# Editing a nanobody against a molybdopterin synthase sulfur carrier subunit

A methionine follows two prolines near the tail of the molybdopterin synthase sulfur carrier subunit from Verrucomicrobiota. Its flexible, greasy side chain marks one edge of the site, which continues across a largely hydrophobic strand surface and the neighbouring loops. The binder is a 113-residue nanobody, numbered sequentially rather than by an antibody scheme.

Target: MQITILYFAQLAELAGKTEEQRHVDSSSVEQLYHSLKEDYTFPHSFDAIQVAINHELTPEGRPLQDGDTLTFLPPMTGG

Starting nanobody: DVQLVESGGGLVQPGGSLRLSCAASESIFRGNYMAWYRQGPGEQRELVAVITDEGIEFYADSVKGRFTISRDNAKNMVYLLMSNLRPEDTAVYYCNRLNGEPWGQGTQVTVSS

In silico complex, binder last:
């Protein structure tokens, strides 16, 4: 499935982009975050990240669907 | 010093409206994403809305289309305009920077006929 990913704050700086499209085989938001964390060296664990899908806050994340816009909002505190 | 002061809560009938206000210290507010949370009786605190420092808004499904978050960067203020209130919206409402600590006292919203 094809997912649009929006990066904000420190995550955009680390990824070097504010938007990215990815083809993913899993509908798991957590698995996708782990892959991105490895690729871009994001410092936050998944449970410290607030997820939004299509601009709707989804604290546990729902299964991804083709064409979803996925947003990761990092914590604004230094820890 | 760190200050978060929520206000504007009260008792309203179902279908009513309230506007909550949050005064935040500059250290909490400036450059940060701000958020409203709520905690109902016996429940965990849940995230209701987020507004980025550039004004992009995100909402929980339960309040989408009924609540509006806004901010005044000159005054370090965050607002939550609540419309078409339901009994399920009854909670203590808190503001903070996204995933921040510490917490203010909150403001009680009670929706009852």
């Amino acid at each position: 499935m094809q997912i649009t990913i929006l990066y904000f704050a420190q995550l955009a700086e680390l990824a070097g982009k504010t938007e990215e499209q990815r083809h993913v085989d899993s509908s798991s938001v957590e698995q996708l975050y782990h892959s991105l964390k490895e690729d871009y060296t994001f410092p936050h664990s998944f449970d410290a990240i607030q997820v939004a899908i299509n601009h709707e806050l989804t604290p546990e994340g729902r299964p991804l669907q083709d064409g979803d816009t996925l947003t990761f909002l990092p914590p604004m505190t230094g820890g | 010093d760190v200050q978060l002061v929520e206000s504007g809560g009260g008792l309203v009938q179902p279908g009513g409206s309230l506007r909550l206000s949050c005064a935040a210290s500059e250290s909490i507010f400036r450059g940060n994403y701000m958020a409203w949370y709520r905690q109902g009786p016996g429940e965990q605190r849940e995230l209701v809305a987020v507004i980025t420092d550039e004004g992009i808004e995100f909402y929980a499904d339960s309040v989408k289309g009924r609540f509006t978050i806004s901010r005044d960067n000159a005054k370090n203020m965050v607002y939550l305009l609540m419309s078409n209130l339901r009994p399920e919206d009854t909670a203590v409402y808190y503001c903070n920077r996204l995933n921040g600590e510490p917490w203010g006292q909150g403001t009680q919203v009670t929706v009852s006929s």

All structures and outcomes here are computed predictions, untested at the bench. Each mutant is built on and compared with the baseline, the best design so far.

## p.Asn32Trp and p.Phe58Tyr

With p.Asn32Trp and p.Phe58Tyr, predicted binding is much weaker. In the baseline, CDR1 Asn32 touches target Met76, while CDR2 Phe58 nestles among target Phe8, Ala52, His55, Leu57, Thr71 and Leu73. The mutant cannot be placed reliably, so either the bulky indole or the added hydroxyl could be responsible.

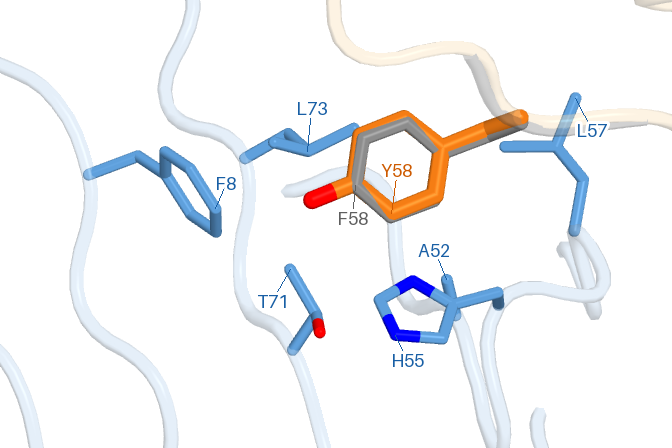
p.Phe58Tyr overlaid on the baseline pose near target Phe8, His55 and Leu73, with the old side chain gray, the new one orange and target residues blue. Here and below, any dashes link polar atoms that lie close in one sampled model; the discussion ignores those that don't recur across predictions.

## p.Val50Phe and p.Asn99Tyr

Combining p.Val50Phe with p.Asn99Tyr weakens the modelled interaction. CDR2 Val50 originally meets target Leu57, and CDR3 Asn99 touches target Pro75 and hydrogen-bonds to the target's Ala48 backbone. Two new rings may crowd the interface, but no dependable arrangement emerges to show this.

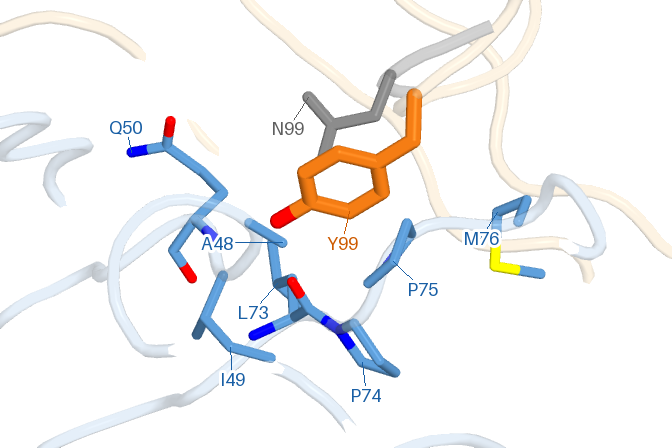
p.Asn99Tyr overlaid on the baseline pose near target Ala48 and Pro75.

## p.Tyr59Leu and p.Leu98Trp

The pair p.Tyr59Leu and p.Leu98Trp is predicted to be deleterious. In the baseline, CDR2 Tyr59 forms a backbone-to-backbone hydrogen bond with target Leu57, and CDR3 Leu98 rests against target Leu73. Leucine can make the same backbone bond, which casts some suspicion on the larger tryptophan, but the mutant's placement is too uncertain to tell.

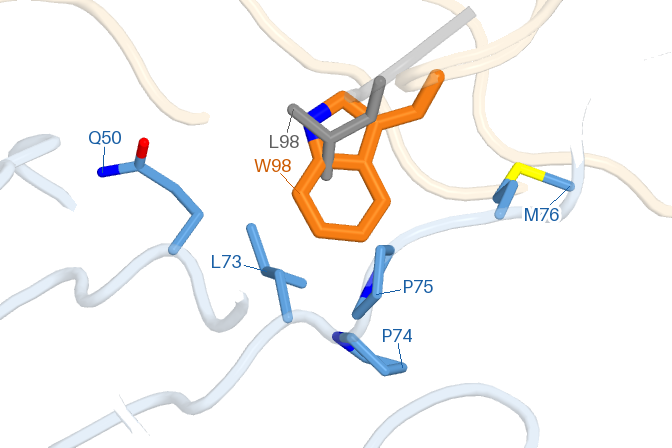
p.Leu98Trp beside target Leu73, Pro74 and Pro75.

## p.Tyr33Leu

After p.Tyr33Leu in CDR1, predicted binding is much stronger. The tyrosine touches target Phe8, Ala9, Leu73 and Met76, whereas leucine keeps only Leu73. Elsewhere, binder Val50 now reaches target Leu73 and binder Arg97 reaches target Met76. The smaller side chain may let its neighbours settle closer, so a residue with fewer contacts can make a better overall fit. This mutant becomes the baseline.

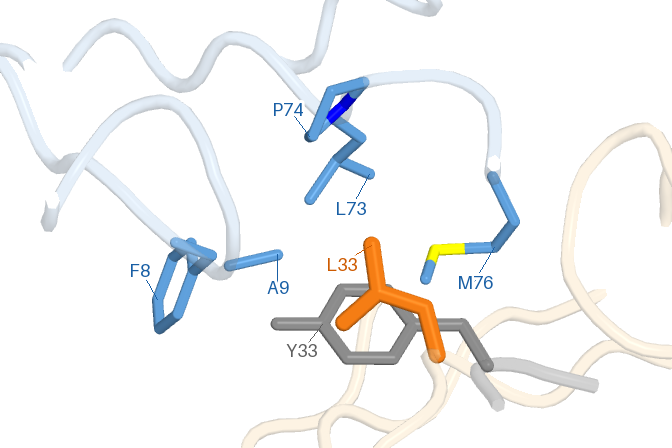
p.Tyr33Leu among target Phe8, Ala9, Leu73 and Met76.

## p.Asn32Ser and p.Leu33Phe

The modelled interaction gets weaker with p.Asn32Ser and p.Leu33Phe. Serine only grazes target Met76, against which asparagine sits. Phenylalanine touches target Phe8, Leu73 and Met76, much as the original tyrosine does. The result agrees with a preference for leucine over a ring here, although the shortened residue 32 may contribute.

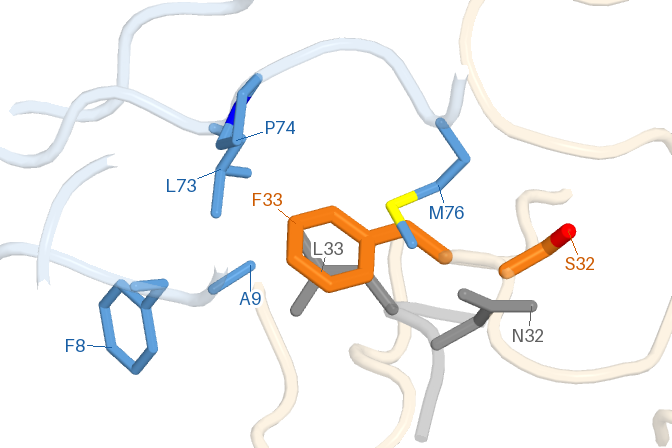
p.Asn32Ser and p.Leu33Phe near target Phe8, Leu73 and Met76.

## p.Val50Gln and p.Glu57Pro

Together in CDR2, p.Val50Gln and p.Glu57Pro are predicted to be strongly deleterious. Binder Val50 lies against target Leu57 and Leu73, while binder Glu57 just brushes target His55. A polar amide is an unlikely partner for two leucines, and proline could distort the backbone. Without a trustworthy model of the complex, both explanations remain open.

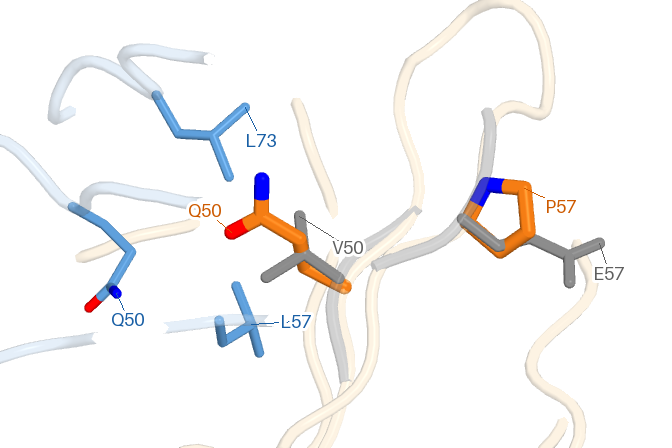
p.Val50Gln and p.Glu57Pro overlaid on the baseline pose near target Gln50, Leu57 and Leu73.

## p.Ile56Val and p.Tyr59Phe

Introducing p.Ile56Val and p.Tyr59Phe into CDR2 makes predicted binding stronger. Valine retains isoleucine's contact with target Phe8, and phenylalanine retains the backbone hydrogen bonds that tyrosine now makes with target His55 and Leu57. These unchanged contacts do not explain the gain. Both edits enter the baseline.

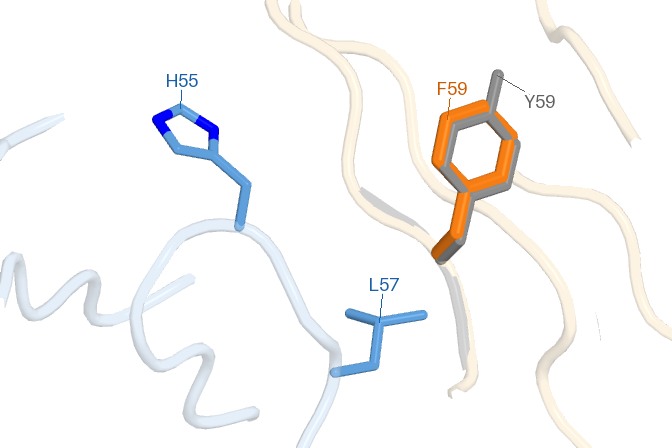
p.Tyr59Phe alongside target His55 and Leu57.

## p.Phe58Leu

On its own, p.Phe58Leu greatly weakens the modelled interaction. Leucine still touches target Ala52, His55, Leu57 and Leu73, but no longer reaches Phe8 or Thr71. Binder Asn99 gains contact with target Pro75, while binder Arg97 loses target Met76. Hydrophobicity alone seems insufficient here: the flat phenyl ring probably spans a patch that leucine cannot.

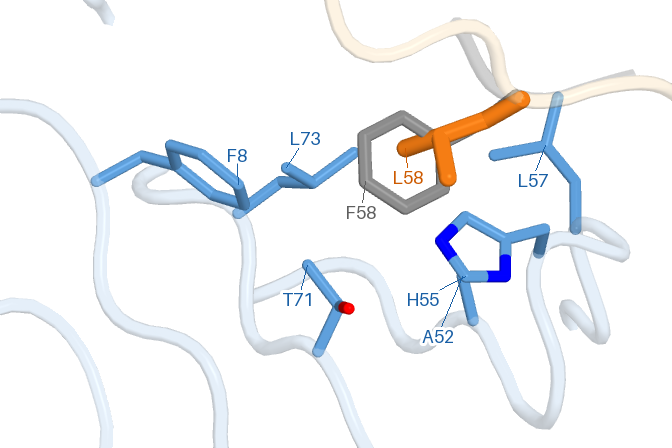
p.Phe58Leu among target Phe8, Ala52, His55, Leu57, Thr71 and Leu73.

## p.Leu98Phe and p.Asn99Tyr

For p.Leu98Phe with p.Asn99Tyr, predicted binding is far weaker. Phenylalanine keeps target Leu73, adds Pro74 and forms a backbone hydrogen bond with Met76. Tyrosine lies against target Pro74 and Met76, where asparagine only skims Ala48 and Pro75. The added contacts do not account for the loss, though two adjacent rings might strain CDR3.

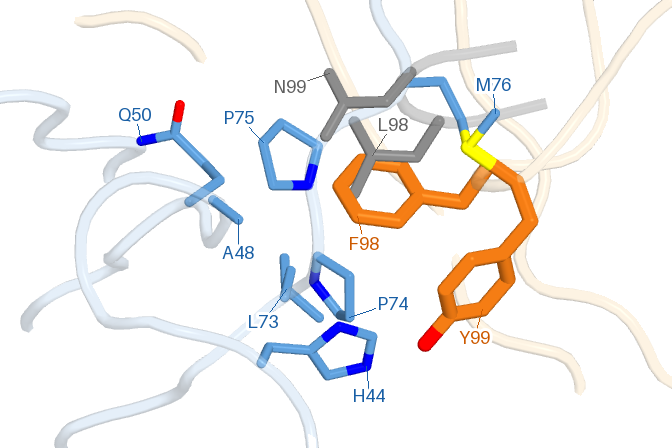
p.Leu98Phe and p.Asn99Tyr near target Leu73, Pro74 and Met76.

## p.Leu33Pro and p.Val56Ile

The mutant carrying p.Leu33Pro and p.Val56Ile has a much weaker modelled interaction. Leucine, by now touching target Leu73 and Pro74, gives way to a proline that scarcely reaches Pro74 and Met76. Binder Val50 also loses target Leu73. The restored isoleucine still meets target Phe8, so proline is the likelier cause, though it is not tested alone.

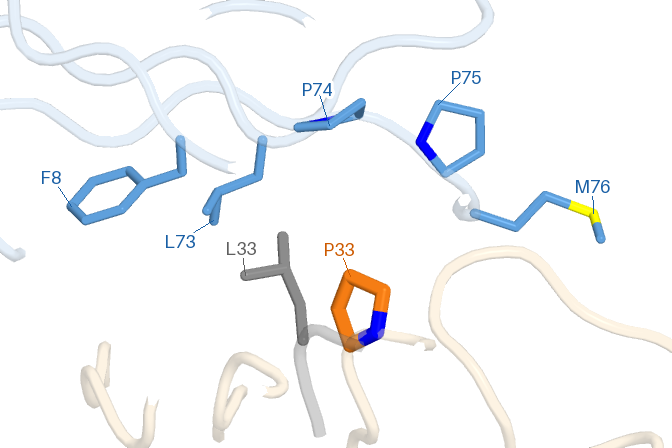
p.Leu33Pro near target Leu73, Pro74 and Met76.

## p.Arg97Gln

In CDR3, p.Arg97Gln is predicted to be neutral, and the baseline stays. Glutamine touches target Met76 just as arginine does, suggesting that this contact needs no positive charge.

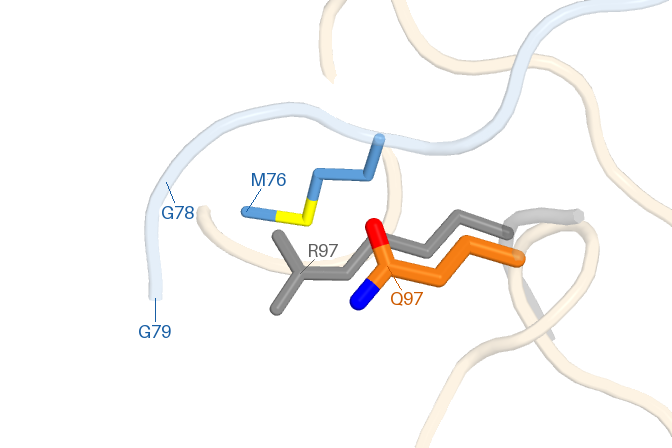
p.Arg97Gln beside target Met76, Gly78 and Gly79.

## p.Phe58Trp and p.Leu98His

Predicted binding becomes much weaker when p.Phe58Trp accompanies p.Leu98His. Tryptophan may be too large for phenylalanine's place between target Phe8 and Leu57, and histidine is a more polar partner for target Leu73 than leucine is. The model finds no convincing placement, leaving the two effects unresolved.

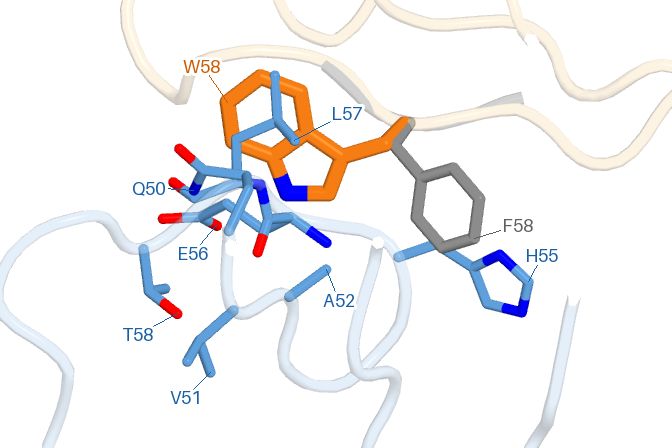
p.Phe58Trp overlaid on the baseline pose near target Ala52, His55 and Leu57.

## p.Arg97Pro and p.Asn99Ser

The CDR3 edits p.Arg97Pro and p.Asn99Ser are jointly predicted to be beneficial. Proline keeps the contact with target Met76 and adds a backbone-to-backbone hydrogen bond to it. Serine, like asparagine, stays peripheral, brushing target Pro75 and Met76. Binder Asp53 gains target Ala9, and binder Leu98 gains target Pro75. Proline may hold the loop in a suitable shape, or serine may give it room. Both are carried forward.

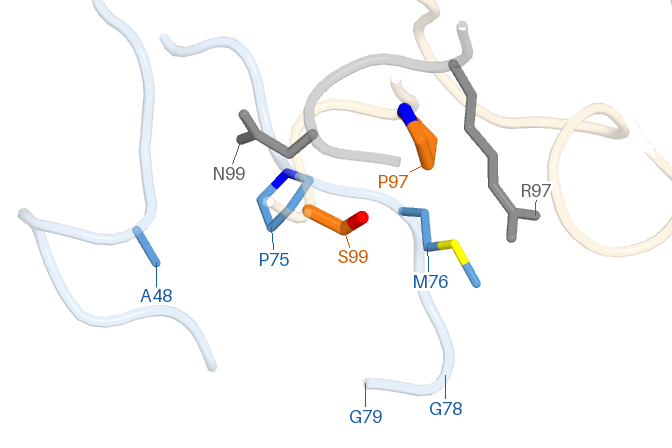
p.Arg97Pro and p.Asn99Ser near target Pro75 and Met76.

## p.Phe59Gln and p.Leu98Glu

With p.Phe59Gln and p.Leu98Glu, the modelled interaction gets far weaker. Glutamine keeps the backbone bond to target Leu57 and regains one to His55. Glutamate, however, leaves target Leu73 and Pro75 for Pro74 and Met76. The nanobody shifts, losing the contacts of its Asn32 with target Met76 and its Asp53 with target Ala9, along with its Pro97 backbone bond. A charge on this nonpolar surface is a plausible cause, though glutamine may share the responsibility.

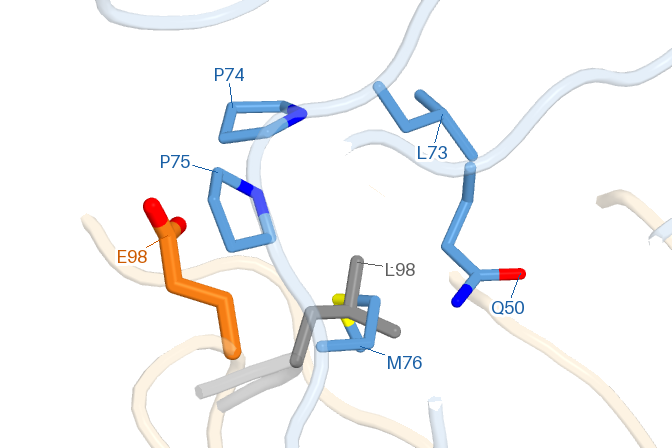
p.Leu98Glu near target Leu73, Pro74, Pro75 and Met76.

## p.Thr52Val

The CDR2 edit p.Thr52Val gives weaker predicted binding. Both residues touch target Phe8, but binder Leu33 loses target Pro74 and binder Asp53 loses target Ala9. Since valine essentially swaps threonine's hydroxyl for a methyl, that hydroxyl may help position the loop.

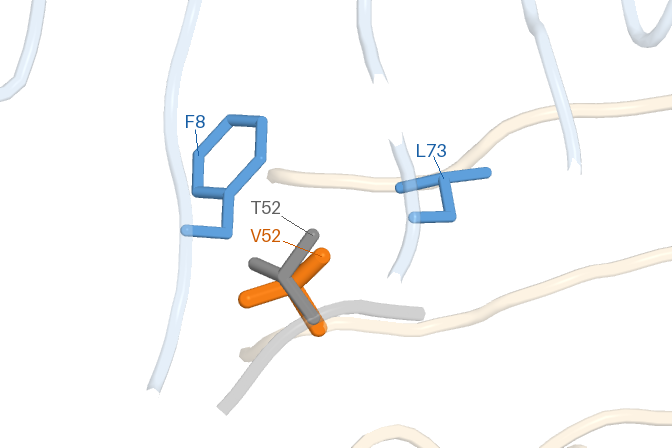
p.Thr52Val near target Phe8 and Leu73.

## p.Leu33Ala

Changing to alanine with p.Leu33Ala is predicted to be highly deleterious. Leucine's contacts with target Leu73 and Pro74 vanish, and alanine makes no lasting ones. Binder Glu54 picks up target Phe8, but binder Asp53 loses target Ala9 and binder Leu98 loses target Pro75. Position 33 apparently needs enough bulk to reach the surface, yet less than an aromatic ring.

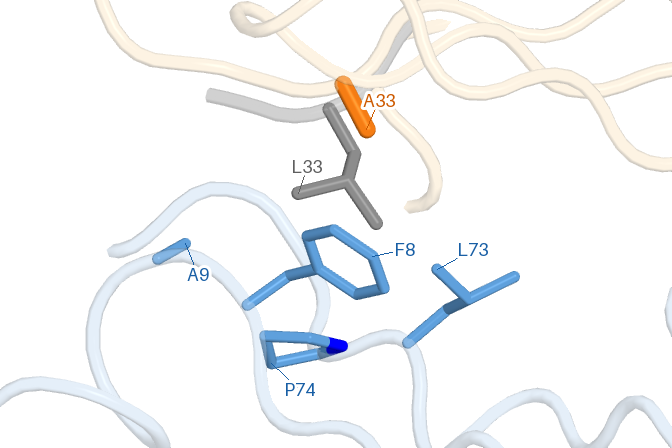
p.Leu33Ala near target Phe8, Leu73 and Pro74.

## The resulting design

The best design carries p.Tyr33Leu, p.Ile56Val, p.Tyr59Phe, p.Arg97Pro and p.Asn99Ser. Its predicted binding is much stronger than the starting nanobody's, and its interface is modelled with confidence.

Final nanobody: DVQLVESGGGLVQPGGSLRLSCAASESIFRGNLMAWYRQGPGEQRELVAVITDEGVEFFADSVKGRFTISRDNAKNMVYLLMSNLRPEDTAVYYCNPLSGEPWGQGTQVTVSS

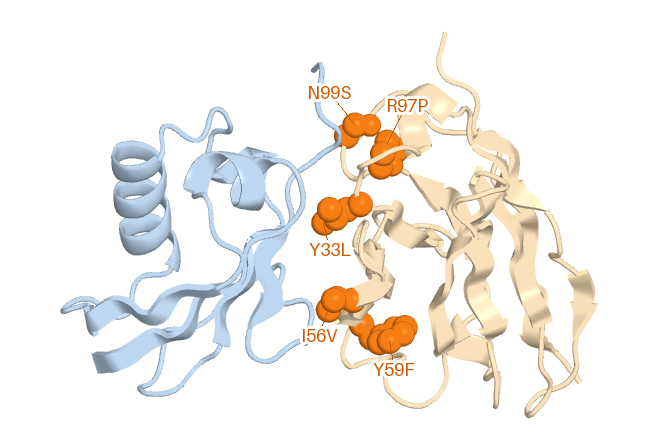
The whole final complex, with the target pale blue, the nanobody pale orange and side chains that differ from the start as orange spheres.

## What this target wants from a binder

The predictions favor closely fitted hydrophobic side chains around target Leu73, supplied by binder Leu33, Val50, Phe58 and Leu98. Single edits give the clearest evidence: leucine outperforms tyrosine and alanine at binder position 33, and phenylalanine outperforms leucine at 58. Beside target Phe8, threonine is preferred to valine at 52.

Backbone hydrogen bonds flank this centre, from binder Phe59 to target Leu57 and from binder Pro97 and Asn32 to target Met76 and Thr77, respectively. The models favor Val56 with Phe59 and Pro97 with Ser99, each supported only as a pair. In the framework, Leu47 touches target Gln50 and Leu57, and Lys64 forms a salt bridge with target Glu56, close to the like-charged binder Asp61. These framework positions remain untested.

The predictions argue against shrinking binder residues 33 and 58. More tentatively, because the evidence comes from paired edits, they disfavor larger or polar replacements at 50, 58 and 98, and tyrosine at 99.